The target was an RNase H type-1 domain-containing protein from Companilactobacillus, possibly just one domain of it. The site lay on a set of strands and the loops and helix beside them. Every structure and outcome described here was predicted by computer, and none was measured.

Target sequence: MIKLYTDAGLNSNLNLAATAYVIKYNDQTINRVQPQNPTDNHYLEFLALKLALDELLEHNWNSDILFIHSDSKILTDSIDKKYSKHYQTILDDILKQLTNFPSYFVKHIADKDNRSAHSLVHHELIKLRK

Starting nanobody (VHH): QVQLVESGGGSVQAGGSLRLSCAASGSISSIILLGWFRQAPGKEREGVAALNLRRGTEYYANSVKGRFTVSLDNAKNTVYLQMNSLKPEDTALYYCAAIERRRGRGTTSNYEIYWGQGTQVTVSA

The predicted pose of the binder on its target:
């Protein structure tokens, strides 16, 4: 089973943004964090998932059941409904990527249950402050 | 709210066969996946074989493809794992799993995973 945790963060006052994901697969843990152009925080949550799926597909890690965890209710609801009023373009990209997996499941989780991905974003935003 | 009872584990020599059973009960109408996972000592739990009940598709891990077969008896709500040509590497605690889609109750989760207690499979050289 592939366990995926995604998160994004925006500091509007300092104009800083980051996306992160944690992939747990085959007794390995992969942590990624990337600075991003500051934009809409909901969009950044979609972007975090898209970047995680990009990495999974580039490595051909799409032959197992995918379990996606996010603290963004907009993201998880949008995937479940296959509709987003404001984010349909990036949602369509995500849905196309997800067709490459035998099965996928999306879970909305509380922030406290997403600590690994949240910590990556938090530390990156601190680091970017210099 | 979903209960899973596994049976059929045991010890067998390499090349042998075993059949695992998992009876599902409780609130099972919203189950979207039913299948088998395994965990060897010191390793993370991995998917073995499953039925995606919404898509009508089967999943098999590459390591078991062609040797294991998952099937469902709808009348008994029982999923089976037929394990043929067993290898020492198949030694693990085998868990039945059911995935329920969560709907419309202000929940923080779109799905829930229910696990059985596990049944030990041991394959000796």
């Amino acid at each position: 089973m592939i366990k995926l945790y995604t998160d994004a963060g925006l500091n509007s006052n300092l104009n800083l943004a980051a996306t992160a994901y944690v992939i747990k697969y085959n007794d390995q843990t992969i942590n990624r964090v990337q600075p991003q152009n500051p934009t809409d925080n909901h969009y950044l949550e979609f972007l975090a998932l898209k970047l995680a799926l990009d990495e999974l597909l580039e490595h051909n890690w799409n032959s197992d059941i995918l379990f996606i965890h996010s603290d963004s209710k907009i993201l998880t609801d949008s995937i479940d409904k296959k509709y987003s009023k404001h984010y349909q373009t990036i949602l369509d990209d995500i849905l196309k990527q997800l067709t490459n997996f035998p099965s996928y499941f999306v879970k909305h989780i509380a922030d406290k249950d997403n600590r690994s991905a949240h910590s990556l974003v938090h530390h990156e935003l601190i680091k970017l402050r210099k | 709210q979903v209960q899973l009872v596994e049976s059929g584990g045991g010890s067998v020599q390499a090349g042998g066969s075993l059949r695992l059973s998992c009876a599902a009960s409780g609130s099972i109408s919203s189950i979207i996946l039913l299948g088998w996972f395994r965990q060897a000592p010191g390793k993370e739990r991995e998917g073995v074989a499953a039925l995606n009940l919404r898509r009508g598709t089967e999943y098999y891990a590459n390591s078991v493809k062609g040797r294991f077969t998952v099937s469902l008896d709808n009348a008994k709500n029982t999923v089976y794992l037929q394990m043929n040509s067993l290898k020492p590497e198949d030694t693990a605690l085998y868990y039945c799993a059911a995935i329920e889609r969560r709907r419309g109750r202000g929940t923080t989760s779109n799905y829930e995973i229910y696990w059985g207690q596990g049944t030990q499979v041991t394959v000796s050289a």

Residues are numbered sequentially along each chain, without an antibody scheme. At the start, binder Ile32 and Leu33 in CDR1 and Ile99, Tyr111 and Ile113 in CDR3 covered a hydrophobic patch formed by target Phe67 and Phe105. In CDR2, Tyr59 lay against target Asp64, Ile65 and Pro102. Binder Arg101 made a salt bridge with target Asp80, and the framework reached target Met1 and Asp27. Each trial altered the incumbent, the best binder so far, and was compared with it.

Trial 1 made the replacements Ile32→Ser/Thr108→Leu, in CDR1 and CDR3, and predicted affinity increased greatly. Threonine had only grazed target His108, whereas the longer leucine lay against both His108 and Lys73, plausibly burying more nonpolar surface. Serine kept the contact with target Phe105. Binder Leu33 gained target Ile65, and binder Arg101 traded its salt bridge for contact with target Phe105 and a hydrogen bond to the backbone of target Tyr104. Neither replacement could be credited alone, and both were carried forward.

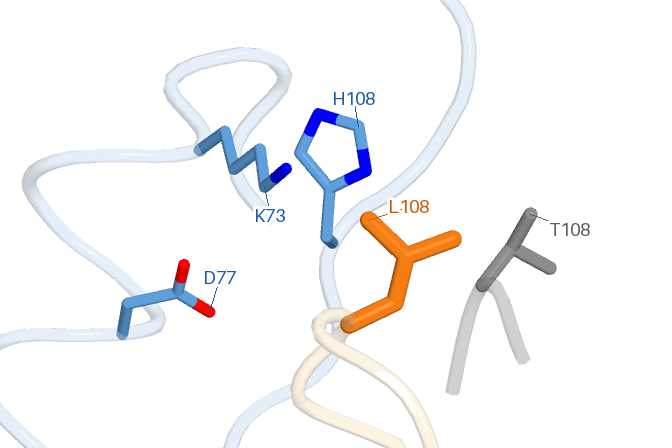
Thr108→Leu near target Lys73, Asp77 and His108, with the old side chain gray, the new one orange and target residues blue. Only one of the repeated predictions is pictured each time, with dashes for its possible hydrogen bonds; the text goes by what most predictions agree on, which may be fewer bonds.

Trial 2, Tyr59→Met/Ser109→Gln, brought a large predicted loss. Methionine still touched target Ile65 and Pro102 but could not supply tyrosine's hydrogen bond to Asp64. In CDR3, glutamine reached target Asp80 and Val106, while the backbone hydrogen bond between binder position 109 and target His108 disappeared. The new contacts apparently did not make up for those lost.

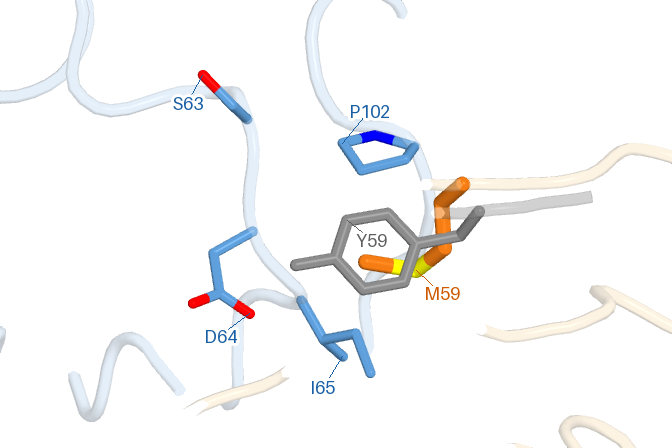
Tyr59→Met beside target Ser63, Asp64, Ile65 and Pro102.

With Leu108→Asn/Tyr111→Gly in trial 3, the modelled interface deteriorated sharply. The tyrosine had spanned target Phe67, Phe105, Val106 and Lys107 and hydrogen-bonded to His69. Glycine has no side chain to fill that space. The nanobody adopted a different pose, with position 108 leaving target Lys73 and His108 for Trp61.

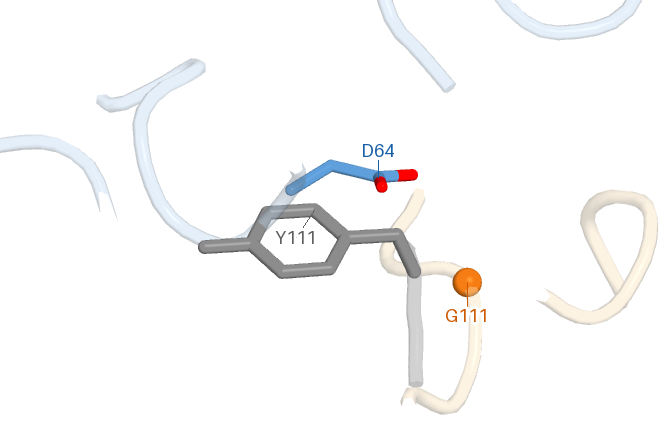
Tyr111→Gly with target Asp64.

Trial 4 introduced Ile99→Val/Asn110→Leu in CDR3, and predicted affinity decreased greatly. Isoleucine had touched both central target phenylalanines, and asparagine had rested on target Lys107. The variant could not be placed reliably, so any damage from the shorter valine or the nonpolar leucine remained conjecture.

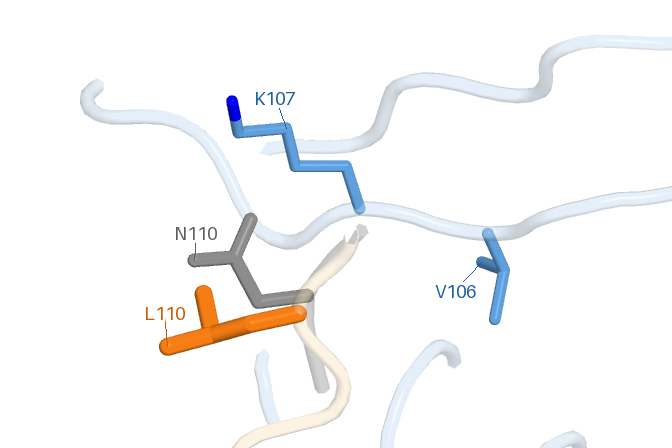
Asn110→Leu near target Val106 and Lys107.

In trial 5, Arg103→His/Ile113→Trp gave a large predicted loss. The CDR3 arginine had lain against target Asp80, and the isoleucine against target Phe67. Histidine is shorter than arginine and mostly neutral, and tryptophan may have been too bulky, but no dependable pose emerged to test either idea.

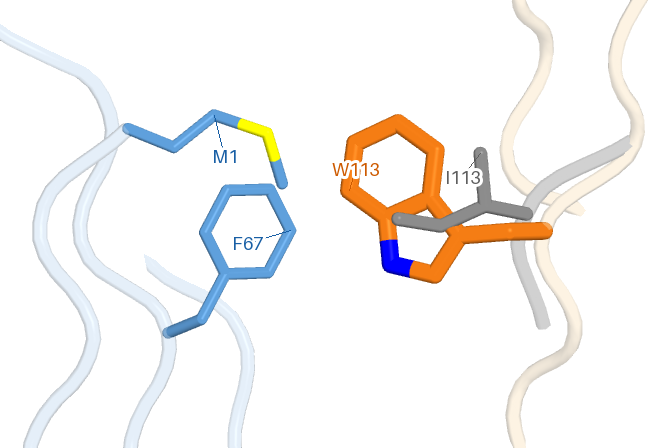
Ile113→Trp with target Met1 and Phe67.

Trial 6 tried Thr107→Asn/Ser109→Asp, both in CDR3, and the modelled interface deteriorated. Binder position 107 made no lasting contact before or after. Position 109 lost its backbone hydrogen bond with target His108 and placed a carboxylate near target Asp77, making charge repulsion a likely cause.

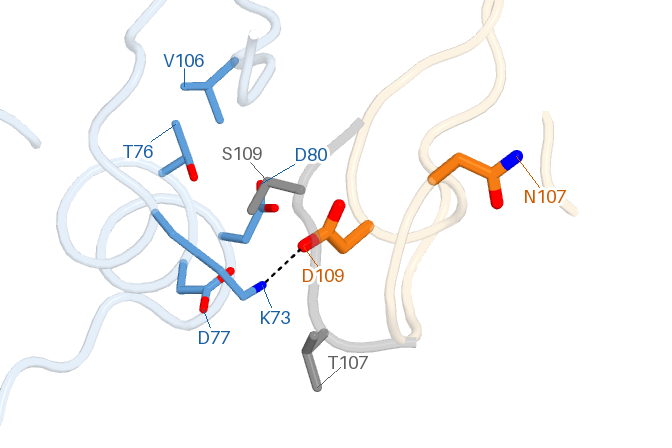
Thr107→Asn/Ser109→Asp with target Lys73, Thr76, Asp77, Asp80 and Val106.

Leu33→Ala/Ile99→Val, in trial 7, decreased predicted affinity steeply. Leucine had covered target Ile65 and Phe105, and isoleucine target Phe67 and Phe105. Trimming both probably left this hydrophobic patch poorly covered, although the resulting pose was too uncertain to show it.

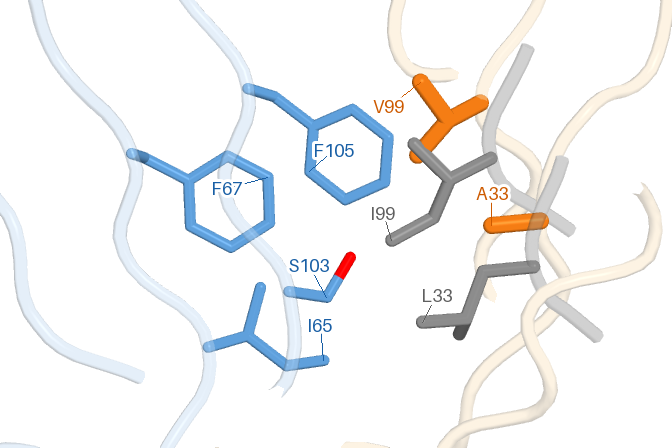
Leu33→Ala/Ile99→Val with target Ile65, Phe67, Ser103 and Phe105.

Trial 8 combined Arg101→Met/Tyr111→Ile, for a large predicted loss. Methionine could not reproduce arginine's hydrogen bond to the backbone of target Tyr104, and isoleucine offered neither tyrosine's broad ring nor its hydroxyl for target His69. Either change might explain why no convincing complex was found.

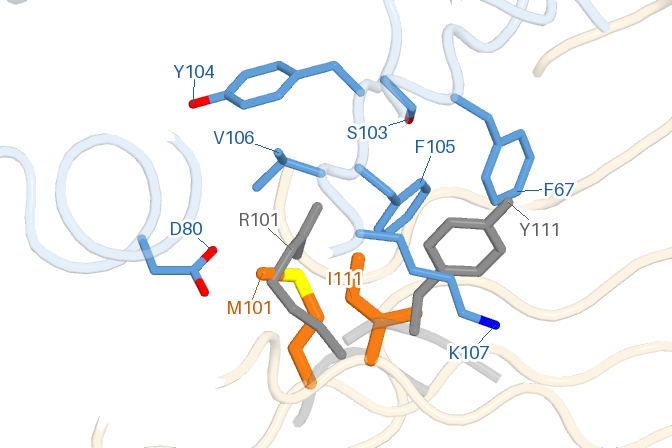
Arg101→Met/Tyr111→Ile with target residues including Phe67, Asp80, Tyr104 and Phe105.

After Leu108→Met/Tyr111→Phe in trial 9, predicted affinity decreased. Phenylalanine preserved the ring's contacts but lacked the hydrogen bond to target His69, and methionine did not hold leucine's place on target Lys73 and His108. Binder Asn110 gained a hydrogen bond to the target backbone at His108, evidently too little to compensate.

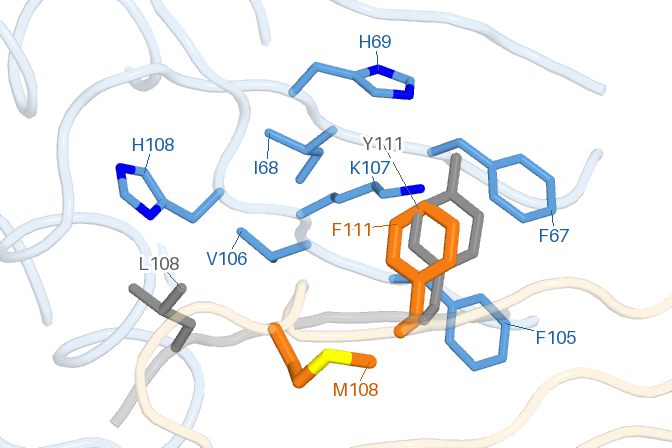
Leu108→Met/Tyr111→Phe with target residues including Phe67, His69, Phe105 and His108.

Trial 10 made Thr107→Ser/Tyr111→Arg, and the modelled interface deteriorated severely. The pose changed, and neither new residue engaged the target steadily. Since the threonine had not done so either, the likelier cause was putting a flexible, charged chain where an aromatic ring had covered hydrophobic surface.

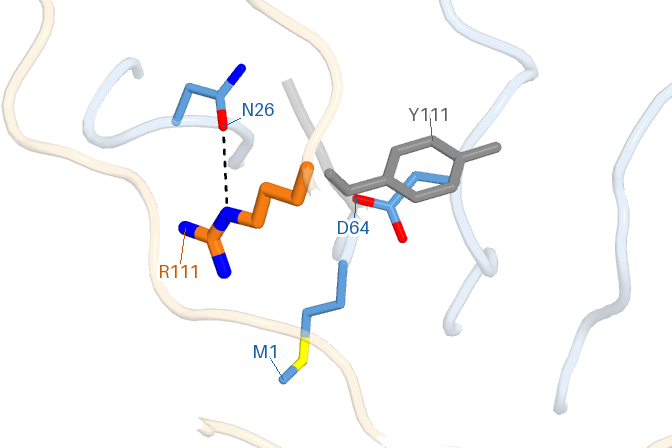
Tyr111→Arg with target Met1, Asn26 and Asp64.

In trial 11, Ile99→Val/Asn110→Tyr produced a predicted loss. Valine, one carbon smaller, kept target Phe105 but no longer reached Phe67. Tyrosine merely brushed target Val106, Lys107 and His108, and binder Ser32 lost touch with target Phe105. Thinner coverage of the phenylalanines was a plausible explanation.

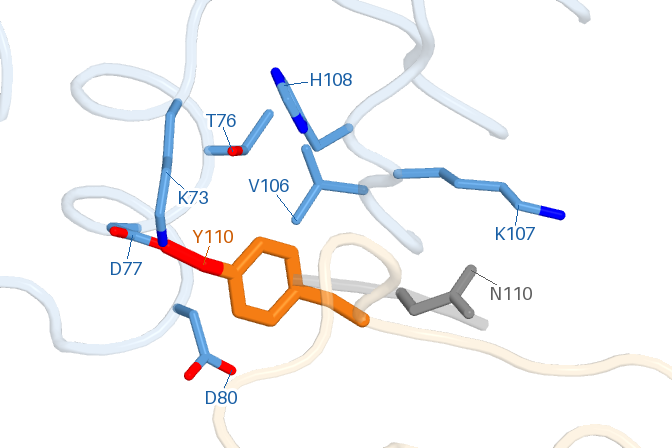
Asn110→Tyr with target residues including Val106, Lys107 and His108.

Trial 12, Tyr59→Arg/Leu108→Asn, greatly decreased predicted affinity. It removed the ring lying on target Asp64, Ile65 and Pro102, along with the leucine on target Lys73 and His108. Both spots may prefer less polar side chains, but there was no trustworthy pose to inspect.

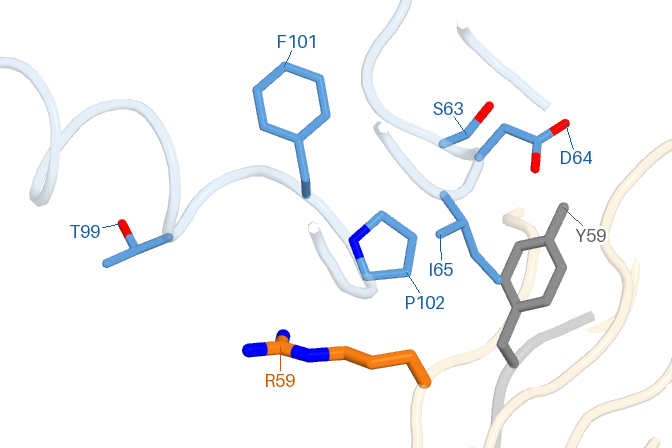
Tyr59→Arg with target residues including Asp64, Ile65 and Pro102.

Asn110→Leu/Tyr111→Arg followed in trial 13, and the predicted loss was large. Both original residues had touched target Lys107, and the variant found no well-defined placement. As in trial 10, arginine seemed a poor substitute for the ring, though again it was not tested alone.

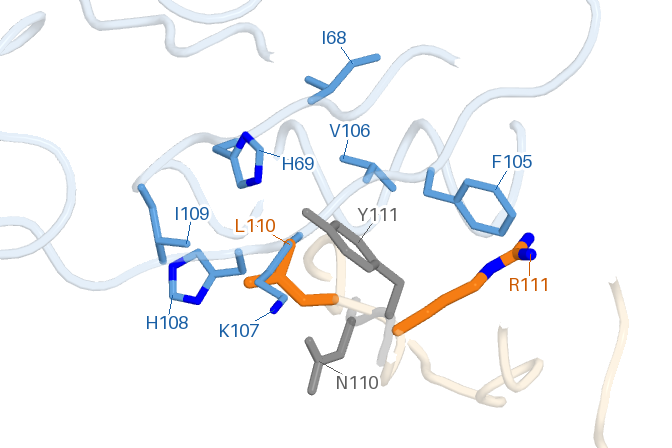
Asn110→Leu/Tyr111→Arg with target residues including His69, Phe105, Val106 and Lys107.

Trial 14 introduced Arg55→Ser/Arg103→Ala, and the modelled interface deteriorated. Binder Arg55 in CDR2 had only skimmed target Phe101 and Pro102, while binder Arg103 had met target Asp80. Neither small successor held a contact, and framework Glu44 lost its backbone hydrogen bond to target Asp27. Removing the positive charge beside target Asp80 may have contributed.

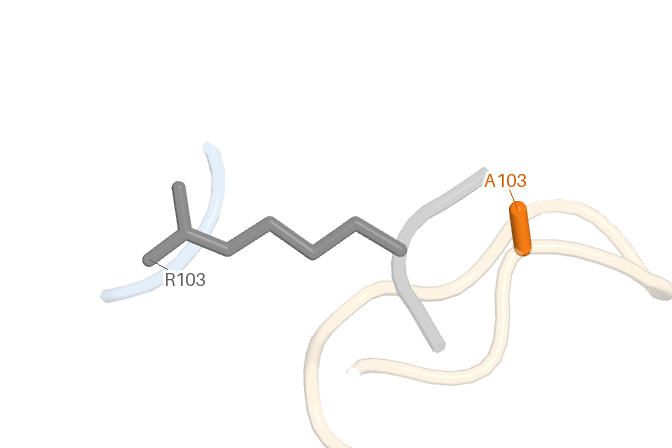
Arg103→Ala, with no target residue near enough to be drawn.

With Ser109→Thr/Asn110→Ser in trial 15, the modelled interface improved greatly. Threonine retained the backbone hydrogen bond with target His108, added hydrogen bonds to target Asp77 and the backbone of Thr76, and nestled against target Thr76, Asp80 and Val106. Its hydroxyl and extra methyl group appeared to suit this junction of helix and strand. Serine touched target Lys107 more lightly than asparagine had. The contacts pointed toward threonine without isolating its effect, and both replacements entered the incumbent.

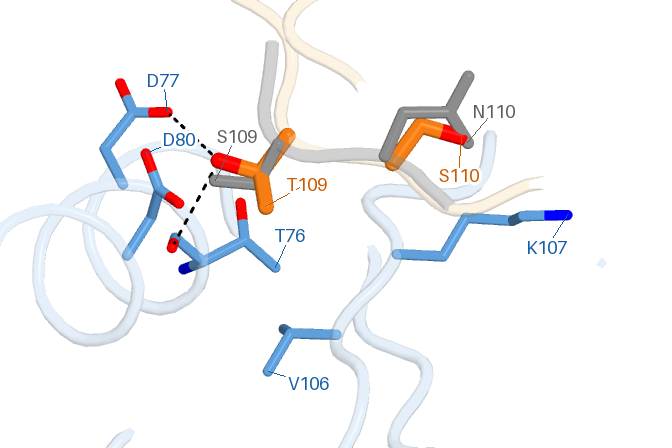
Ser109→Thr/Asn110→Ser with target Thr76, Asp77, Asp80, Val106 and Lys107.

Trial 16, Tyr59→Phe/Arg101→Lys, left predicted affinity essentially unchanged. Phenylalanine stayed on the same target loops and lysine on target Phe105, but the hydrogen bonds to target Asp64 and Tyr104 were lost. New ones, from the backbone of binder Gly47 to target Asp64 and from binder Asn52 to target Ser103, may have compensated. The incumbent was retained.

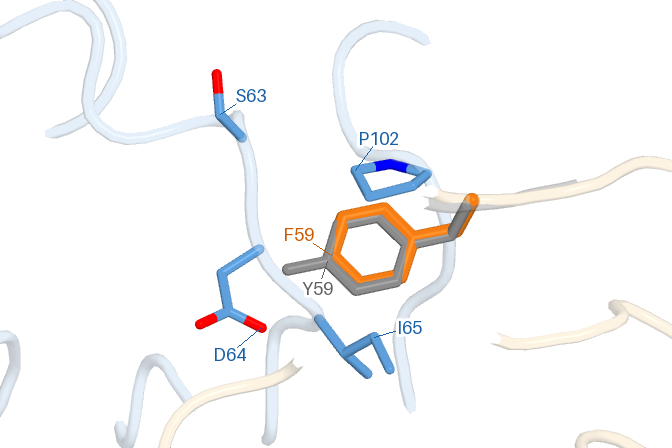
Tyr59→Phe beside target Ser63, Asp64, Ile65 and Pro102.

In trial 17, Arg55→Thr/Tyr111→Phe led to a predicted loss. Threonine gave up arginine's faint contacts. Phenylalanine kept the ring's packing and a backbone hydrogen bond to target Lys107, but touched target His69 without hydrogen-bonding to it. Together with trial 9, this suggested that the tyrosine hydroxyl mattered, although each trial carried a second replacement.

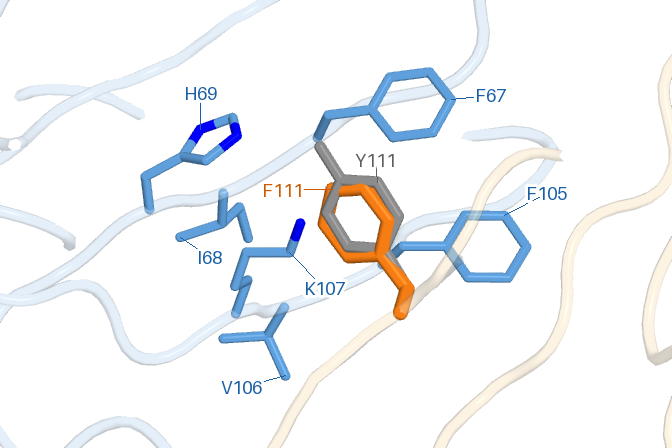
Tyr111→Phe with target residues including Phe67, His69, Phe105 and Lys107.

Trial 18 made Thr107→Gly/Leu108→Met, and predicted affinity increased. Glycine gave up a hydrogen bond that threonine had by then formed with target Lys73, while methionine lay on target Lys73 and His108 as leucine had. These contacts did not explain the gain. Methionine had lacked them in trial 9, so its fit perhaps depended on the surrounding loop. Both replacements were kept.

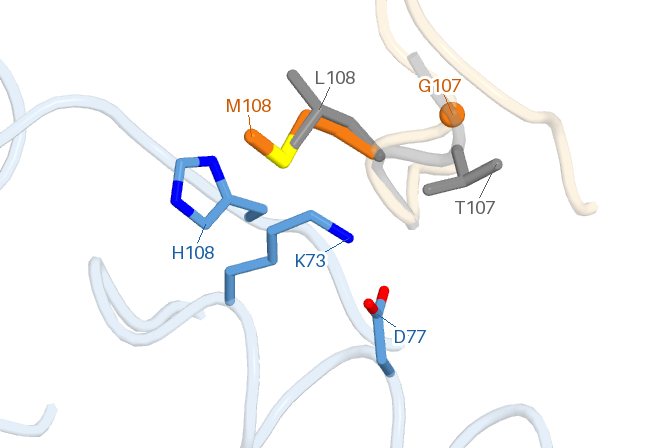
Thr107→Gly/Leu108→Met near target Lys73, Asp77 and His108.

The best design overall thus carried Ile32→Ser/Thr107→Gly/Thr108→Met/Ser109→Thr/Asn110→Ser. It represented a large predicted gain over the start, and its interface was modelled with confidence.

Final sequence: QVQLVESGGGSVQAGGSLRLSCAASGSISSISLLGWFRQAPGKEREGVAALNLRRGTEYYANSVKGRFTVSLDNAKNTVYLQMNSLKPEDTALYYCAAIERRRGRGGMTSYEIYWGQGTQVTVSA

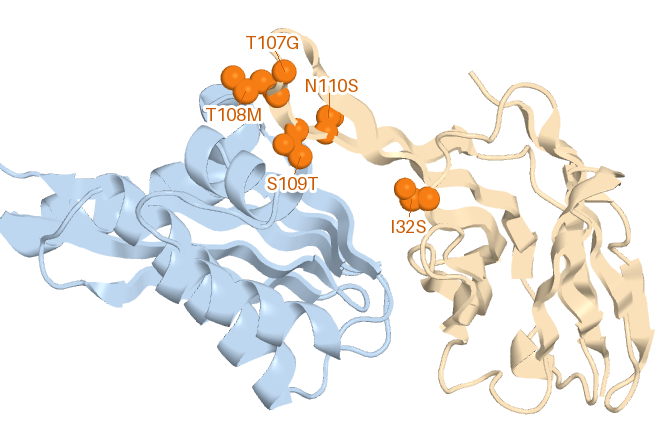
The whole final complex, with the target pale blue, the binder pale orange and side chains that differ from the start as orange spheres.

Taken together, the predictions favored a binder that covered target Phe67 and Phe105 with ample hydrophobic side chains: Leu33, Ile99, Ile113 and especially Tyr111, whose hydroxyl also reached target His69. They favored an aromatic ring at binder position 59, against target Ile65 and Pro102, and long, positively charged side chains at 101 and 103, the latter pairing with target Asp80. Toward the helix, the preferred binder had leucine or methionine at 108 and a small, hydrogen-bonding threonine at 109, with small residues accommodated at 107 and 110, as at 32 in CDR1.

Because replacements always came in pairs, these individual preferences remained inferences. The predictions argued against shrinking the central hydrophobic side chains, replacing binder Tyr111, removing the ring at binder position 59, or bringing a negative charge close to target Asp77.